The starting design is a 68-residue minibinder that lays a helix against DNA polymerase III subunit beta from Aliivibrio.

Target: MKKALFASVIMMALSSCQMTSLPQVDWQQDNKIEIMNTHIQLNSAVWIDQMPTIGTEEDESKLNVALTLTSKQVIAPELAIEKVVIRQGDDSWVLTDDEFEVRVHDNHTWEIAGQSFHNITADKLIDIAVQANDEWIIESDVQIDTVY

Starting binder: SNEGVALIPFDDPDAKDDNPKWLAVFFDPDTGDVRIVKYDDLSEEEQQEVVRRSVKFFAMLRRERRQQ

The two are predicted to dock like this:
């Protein structure tokens, strides 16, 4: 019995090396979800500054996100915002909880603010995924604003 | 002040609706004093402040647990 448990742990470790480096996002989810008996809606503001910084790589863009979670109910303060995933076509990028800030505007409105450095095509849409308490909240076809 | 606060869900026997309910648990790390009030009994300004502080507290706890 102990040998079978040990073999199972090794097999799980090997499998994680193959597929688990990227999160498994449920891209079919809506931007309105119920979590902890609370109805939460995600709205995304996403933009790129067009004033390039001298000394940075010209091929990398700084994408700014301001993701707003709103509810008519008090958003549970124990709600965990685990990660943000940004997708454009076949490419995706992950922001972990040390790469974004949760700003509580009031007890009905939270903002997730972060930046991602990547080759983003500014005139194409992106998809935004927020993982909260193991649930996914998705906003698809988000337009990137260009700030001059 | 060093006072911490956490909003802890509880089943309020006096609740008049089915909305989620919380206790606001204030903890003074310097004295060890604990003060507990119902979230709904706080003023609107206090409610907003304790939510902000509690969200920060839980985020800090999750970060510390990951580092162990």
């Amino acid at each position: 019995m102990k040998k079978a448990l040990f073999a199972s742990v090794i097999m799980m470790a090997l499998s994680s090396c193959q597929m688990t480096s990227l999160p498994q996002v449920d891209w079919q989810q809506d931007n309105k979800i119920e979590i902890m008996n609370t109805h939460i809606q995600l709205n995304s503001a996403v933009w790129i500054d067009q004033m390039p910084t001298i000394g940075t790589e010209e091929d990398e863009s700084k994408l700014n996100v301001a993701l707003t979670l709103t509810s008519k109910q008090v958003i549970a303060p124990e709600l965990a915002i685990e990660k943000v995933v940004i997708r454009q076509g076949d490419d995706s990028w992950v922001l972990t909880d040390d790469e974004f800030e949760v700003r509580v505007h009031d007890n009905h409105t939270w903002e997730i603010a972060g930046q991602s450095f990547h080759n983003i095509t500014a005139d194409k849409l992106i998809d935004i995924a927020v993982q909260a308490n193991d649930e996914w909240i998705i906003e698809s076809d988000v337009q990137i604003d260009t700030v001059y | 002040s060093n006072e911490g606060v956490a909003l802890i869900p509880f089943d309020d026997p006096d609740a008049k609706d089915d909305n989620p309910k919380w206790l606001a648990v204030f903890f003074d790390p310097d004295t060890g004093d604990v003060r507990i009030v119902k979230y709904d009994d706080l003023s609107e300004e206090e409610q907003q402040e304790v939510v902000r502080r509690s969200v920060k507290f839980f985020a800090m706890l999750r970060r510390e647990r990951r580092q162990q």

The helix covers target strand residues Val104, Asp106 and Trp110 and the loop around Pro77, which two binder strands also touch. All structures and outcomes here are computed predictions, not laboratory measurements. Each design alters the baseline, meaning the best binder so far.

Problem: Binder Arg62 rests against target Ala80. What does Arg62→Glu do?

Solution: The design ranks far worse and cannot be placed confidently. The new negative charge may be repelled by nearby target Glu78 and Glu82.

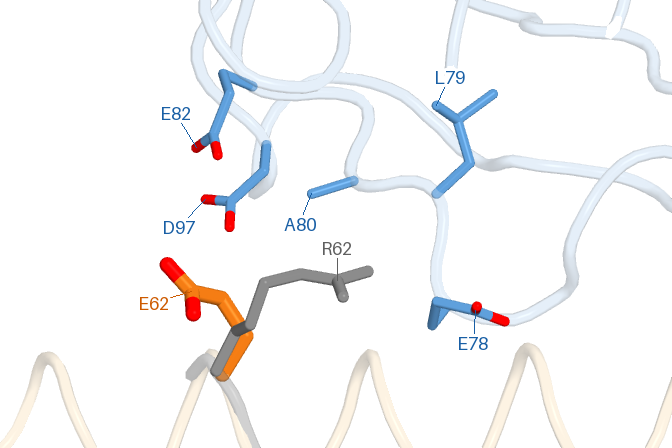
Arg62→Glu overlaid on the baseline pose (old side chain gray, new orange), with target Glu78, Ala80 and Glu82 in blue. The close-ups each come from a single predicted structure, whose polar contacts are dashed; some don't hold up in repeat predictions, and the text doesn't count them.

Problem: Binder Pro20 grazes target Met36, while Trp22 covers target Val74, Ala76 and Pro77. How does Pro20→Arg + Trp22→Leu fare?

Solution: The predicted effect is strongly negative, leaving no reliable pose. Leucine may cover that loop poorly, though either replacement could be responsible.

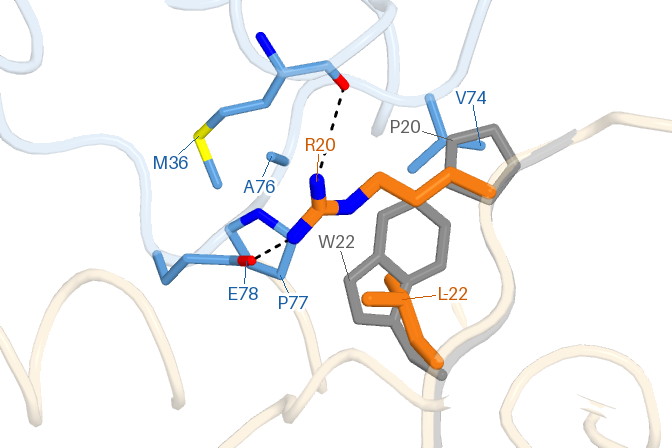
Pro20→Arg + Trp22→Leu near target Met36, Val74 and Pro77.

Problem: Binder Arg52 lies against target Val104. What follows from Arg52→Phe?

Solution: It ranks worse, and its placement is uncertain. A rigid ring perhaps fits here less readily than flexible arginine.

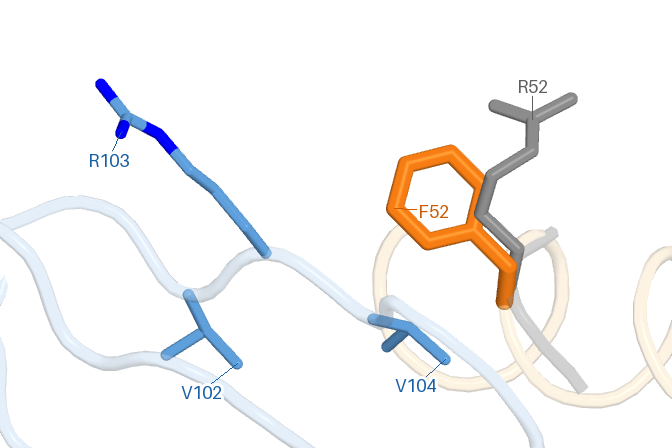
Arg52→Phe overlaid on the baseline pose, beside target Val104.

Problem: Binder Pro9 brushes target Glu78, Phe58 contacts target Pro77 and Glu78, and Arg66 forms a salt bridge with target Asp97. What about Pro9→Lys + Phe58→Gln + Arg66→Met?

Solution: The combination is predicted to impair binding severely. No dependable pose emerges; losing the ring, the charge pair or both could be why.

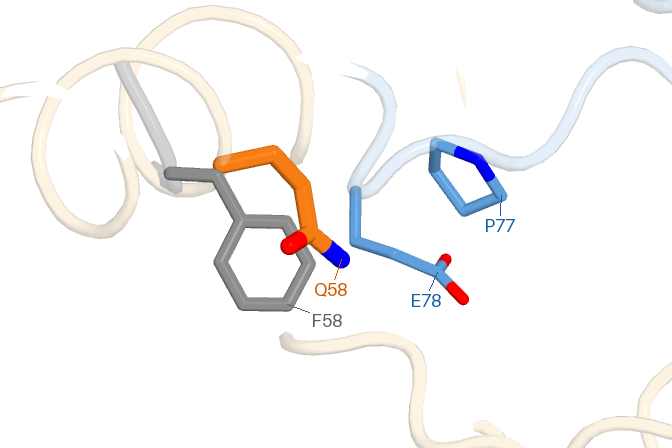
Phe58→Gln overlaid on the baseline pose, beside target Pro77 and Glu78.

Problem: Binder Val55 meets target Pro77, Val104 and Trp110. How does Val55→Arg compare?

Solution: It ranks far worse, with no convincing placement. Burying a charge in this hydrophobic patch is probably costly.

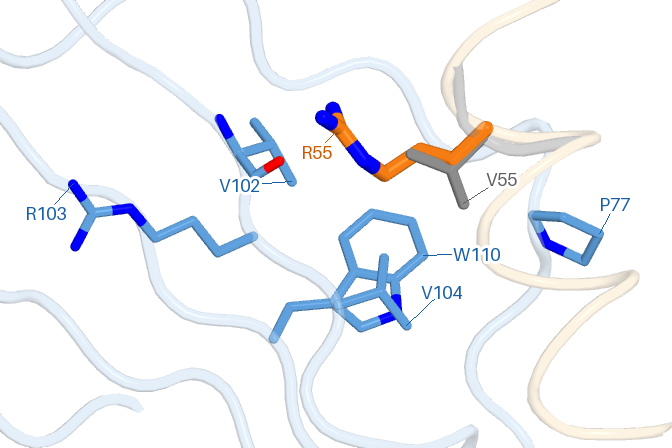
Val55→Arg overlaid on the baseline pose, near target Val104 and Trp110.

Problem: Against those same three target residues, what does Val55→Tyr do?

Solution: The modelled interface improves, and this becomes the baseline. Tyr55 keeps valine's partners and reaches target Val102, suggesting that the ring fills the patch more fully. Binder Arg52 and Arg62 gain hydrogen bonds to the target backbone at His105 and Glu78, respectively.

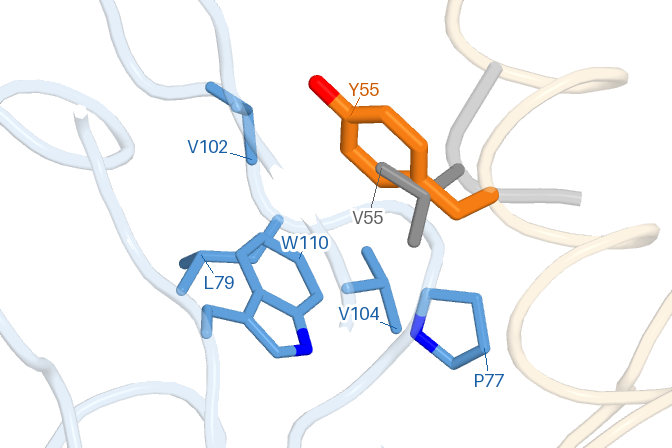
Val55→Tyr among target Pro77, Val102, Val104 and Trp110.

Problem: Binder Leu7 and Phe58 touch target Pro77, and Arg52 hydrogen-bonds to the target backbone at Val104 and His105. What comes of Leu7→Pro + Arg52→Glu + Phe58→Asn?

Solution: This ranks far worse and lacks a trustworthy pose. Proline may disturb the binder's strand, while the other replacements remove a hydrogen-bond donor and a ring.

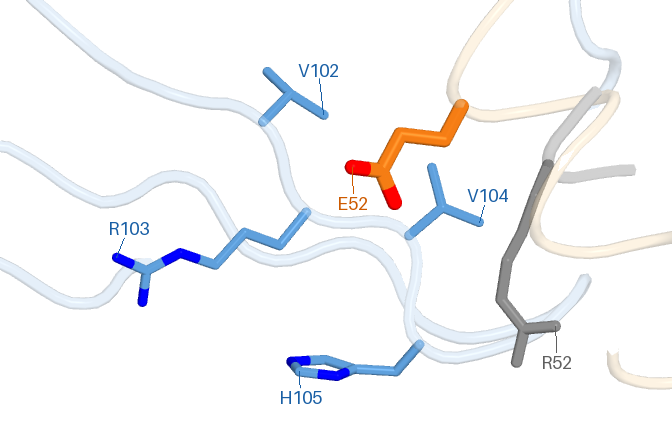
Arg52→Glu beside target Val104 and His105.

Problem: Binder Phe58 sits on target Pro77 and Glu78. How does Phe58→Trp fare?

Solution: The predicted effect is negative. Tryptophan touches the same residues, so the contacts do not explain the decline.

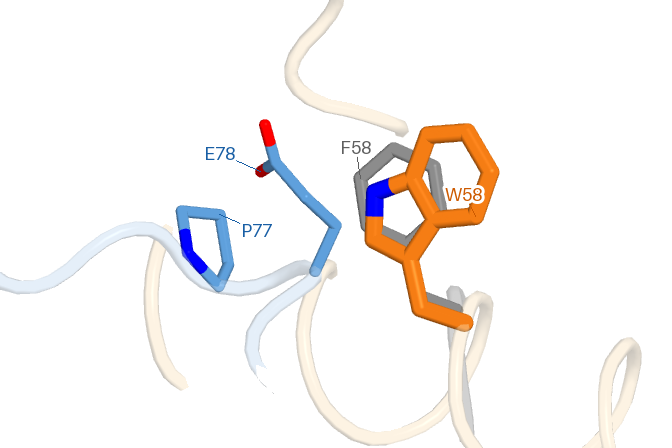
Phe58→Trp beside target Pro77 and Glu78.

Problem: Binder Pro20 touches target Asn37 and Gln73, Gln48 hydrogen-bonds to target Asn107, and Tyr55 covers the hydrophobic patch. What about Pro20→Arg + Gln48→Asp + Tyr55→Arg?

Solution: The design ranks worse. Arg20 only skims the target, and Asp48 keeps the bond to Asn107's backbone but loses that to its side chain. Arg55 retains tyrosine's partners, though its charge probably suits them less.

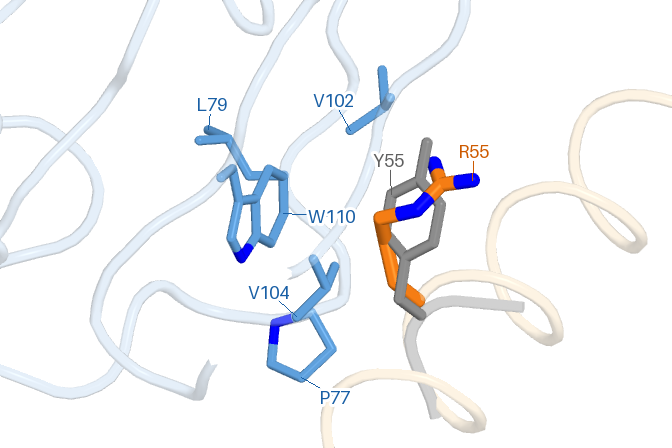
Tyr55→Arg among target Pro77, Val102, Val104 and Trp110.

Problem: What happens when Phe58→Lys replaces the binder's ring over target Pro77 and Glu78?

Solution: Binding is predicted to be greatly impaired, with no settled pose. Ring packing on proline seems to matter more than offering Glu78 an opposite charge.

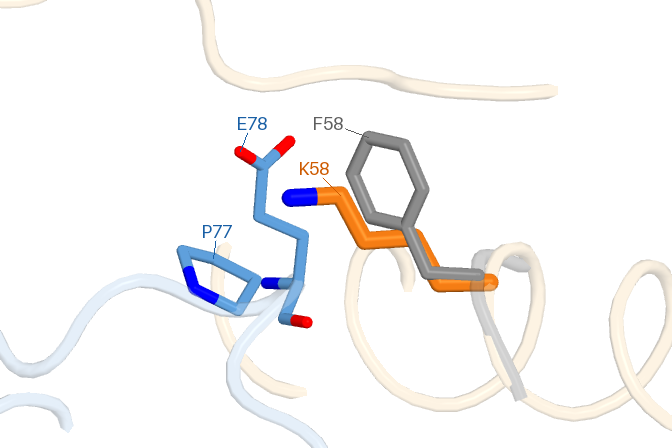
Phe58→Lys overlaid on the baseline pose, beside target Pro77 and Glu78.

Problem: Binder Val51 touches target Asn107, and Phe58 meets target Pro77 and Glu78. How does Val51→Ala + Phe58→Tyr compare?

Solution: The modelled interface deteriorates sharply. Both positions keep their partners, but binder Pro20, Arg52 and Ser54 lose contacts with target Asn37, His105 and Pro77, respectively. The smaller alanine may let the helix shift, although its role is not isolated.

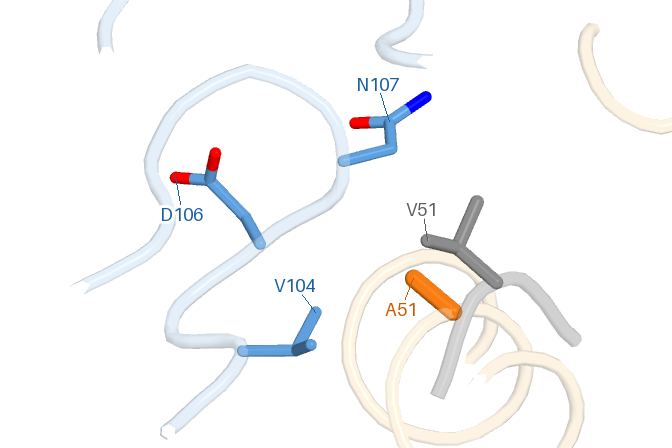
Val51→Ala near target Val104, Asp106 and Asn107.

Problem: Starting from those same contacts, what does Val51→Tyr + Phe58→Trp do?

Solution: It ranks better, and both replacements enter the baseline. Tyr51 spans target Val74, Ile75, Pro77, Val104, Asp106 and Asn107, hydrogen-bonding to the target's Ile75 backbone and Trp110. Trp58 keeps the old partners, while binder Tyr55 leaves Pro77. Since Trp58 alone ranks worse, the gain probably comes from Tyr51 bridging loop and strands.

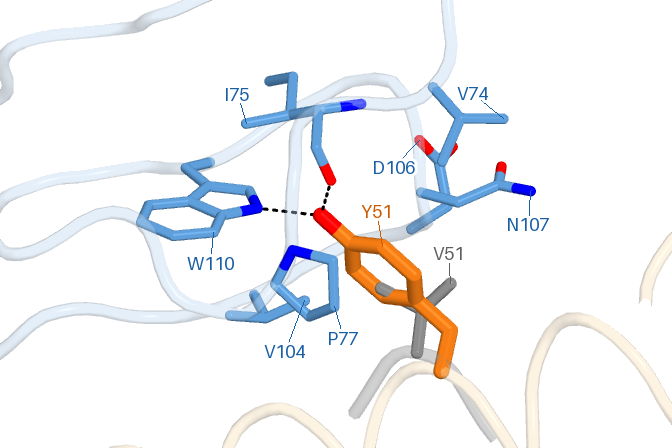
Val51→Tyr among target Ile75, Pro77, Val104 and Trp110.

Problem: Binder Leu7 contacts target Pro77, and Arg52 bonds to the backbone of target His105. What follows from Leu7→Tyr + Arg52→Asn?

Solution: The predicted effect is strongly negative. Tyr7 still meets Pro77, but Asn52 hardly reaches target Val104, and binder Gln48 loses target Asp106 and Asn107. That stretch of helix may sit less snugly.

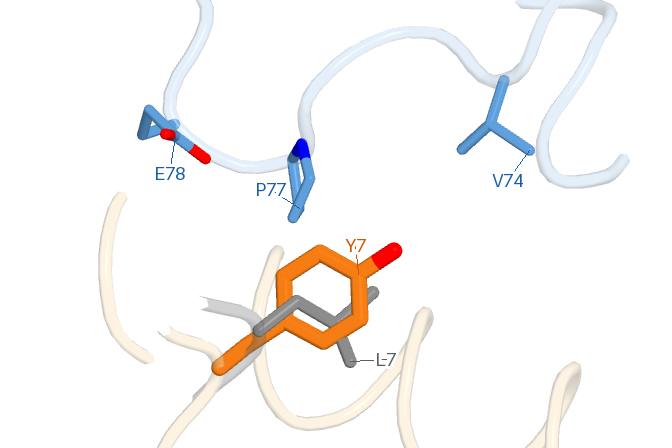
Leu7→Tyr near target Val74, Pro77 and Glu78.

Problem: Binder Asn19 grazes target Gln73, Pro20 touches target Asn37, and Tyr55 covers target Val102, Val104 and Trp110. What about Asn19→Glu + Pro20→Tyr + Tyr55→Arg?

Solution: The modelled interface deteriorates. Glu19 makes no lasting contact, Tyr20 keeps Asn37, and Arg55 trades Val102 for target Pro77. Binder Gln48 also loses its hydrogen bonds, which may add to the cost of charge on the patch.

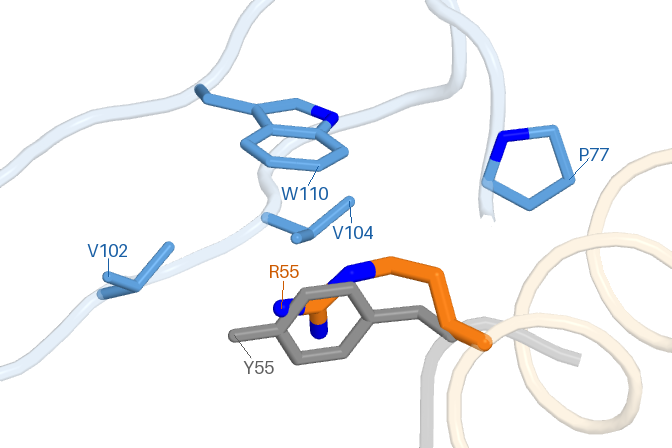
Tyr55→Arg near target Pro77, Val102, Val104 and Trp110.

Problem: Binder Trp22 lies on target Val74 and Ala76, Lys56 has no consistent partner, and Trp58 meets target Pro77 and Glu78. How does Trp22→Tyr + Lys56→Glu + Trp58→Tyr fare?

Solution: The trio is predicted to improve binding and joins the baseline. Both tyrosines keep the tryptophans' partners, and Glu56 remains unengaged. Binder Asn19 and Pro20 now press against target Gln73, while Arg52 loses its bond to target His105 and Arg66 a salt bridge to target Glu82. Smaller rings may let the binder's loop settle closer, but no single replacement can be credited.

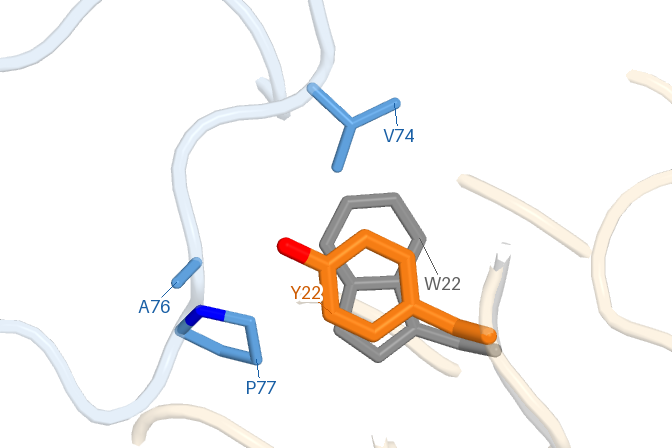
Trp22→Tyr beside target Val74, Ala76 and Pro77.

Problem: Binder Tyr22 and Tyr58 line the target loop from Val74 to Glu78, and Arg62 holds the target's Glu78 backbone and Ala80. What does Tyr22→Val + Tyr58→Val + Arg62→Trp do?

Solution: It ranks far worse and cannot be positioned reliably. Removing two rings and arginine's hydrogen bond together probably leaves too little grip on the loop.

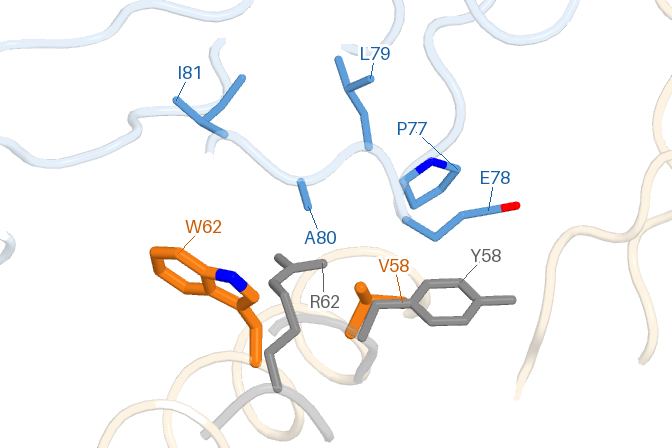
Tyr58→Val + Arg62→Trp near target Pro77, Glu78 and Ala80.

Problem: Binder Asn19 hydrogen-bonds to target Gln73, Tyr55 covers the hydrophobic patch, and Tyr58 meets target Pro77 and Glu78. What comes of Asn19→Gly + Tyr55→Val + Tyr58→Trp?

Solution: The predicted effect is negative. Gly19 loses the hydrogen bond, Val55 exchanges target Val102 for Pro77, and Trp58 keeps its partners. Earlier single replacements suggest that both helix changes could contribute.

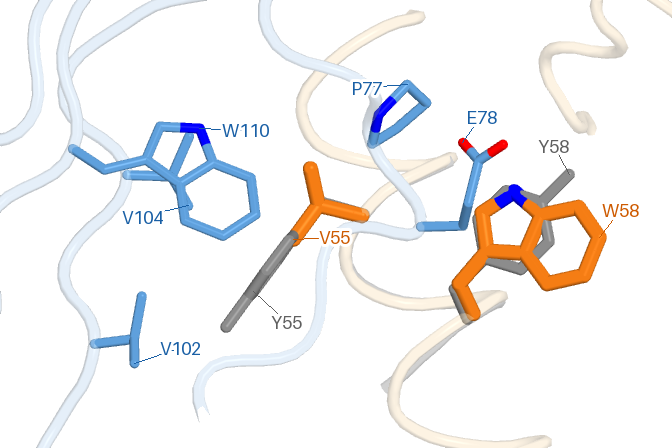
Tyr55→Val + Tyr58→Trp near target Pro77, Glu78, Val102 and Trp110.

The best design overall carries Trp22→Tyr + Val51→Tyr + Val55→Tyr + Lys56→Glu + Phe58→Tyr. It ranks far better than the start, with a confidently predicted interface.

Final binder: SNEGVALIPFDDPDAKDDNPKYLAVFFDPDTGDVRIVKYDDLSEEEQQEVYRRSYEFYAMLRRERRQQ

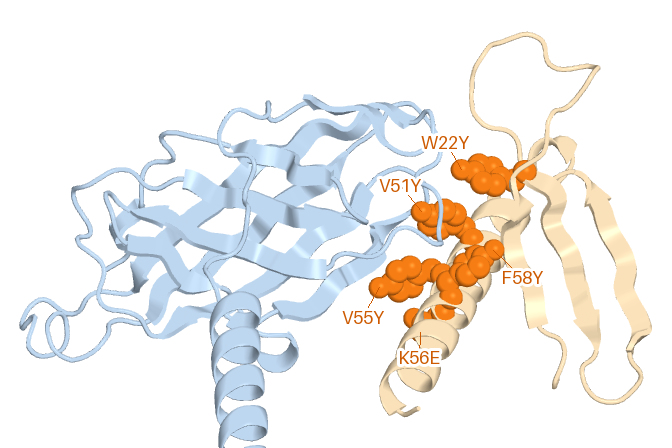
The final complex, target pale blue and binder pale orange, with side chains changed from the start as orange spheres.

Against this target, the predictions favor a helix face lined with tyrosines. Binder Tyr51 joins the target's Ile75 backbone to Trp110, and Tyr55 covers target Val102, Val104 and Trp110. Binder position 58 favors an aromatic ring on target Pro77, apparently one smaller than tryptophan. A ring at binder position 22 also seems to suit target Val74 and Ala76, though it is never tested alone.

Around this core, the favored design keeps hydrogen bonds from binder Asn19, Gln48 and Arg62 to target Gln73, Asn107 and the Glu78 backbone, respectively. In the binder, the predictions argue against arginine at 55, lysine at 58, glutamate at 62 and phenylalanine at 52, and more tentatively against shrinking 22 or 51 to small aliphatic side chains.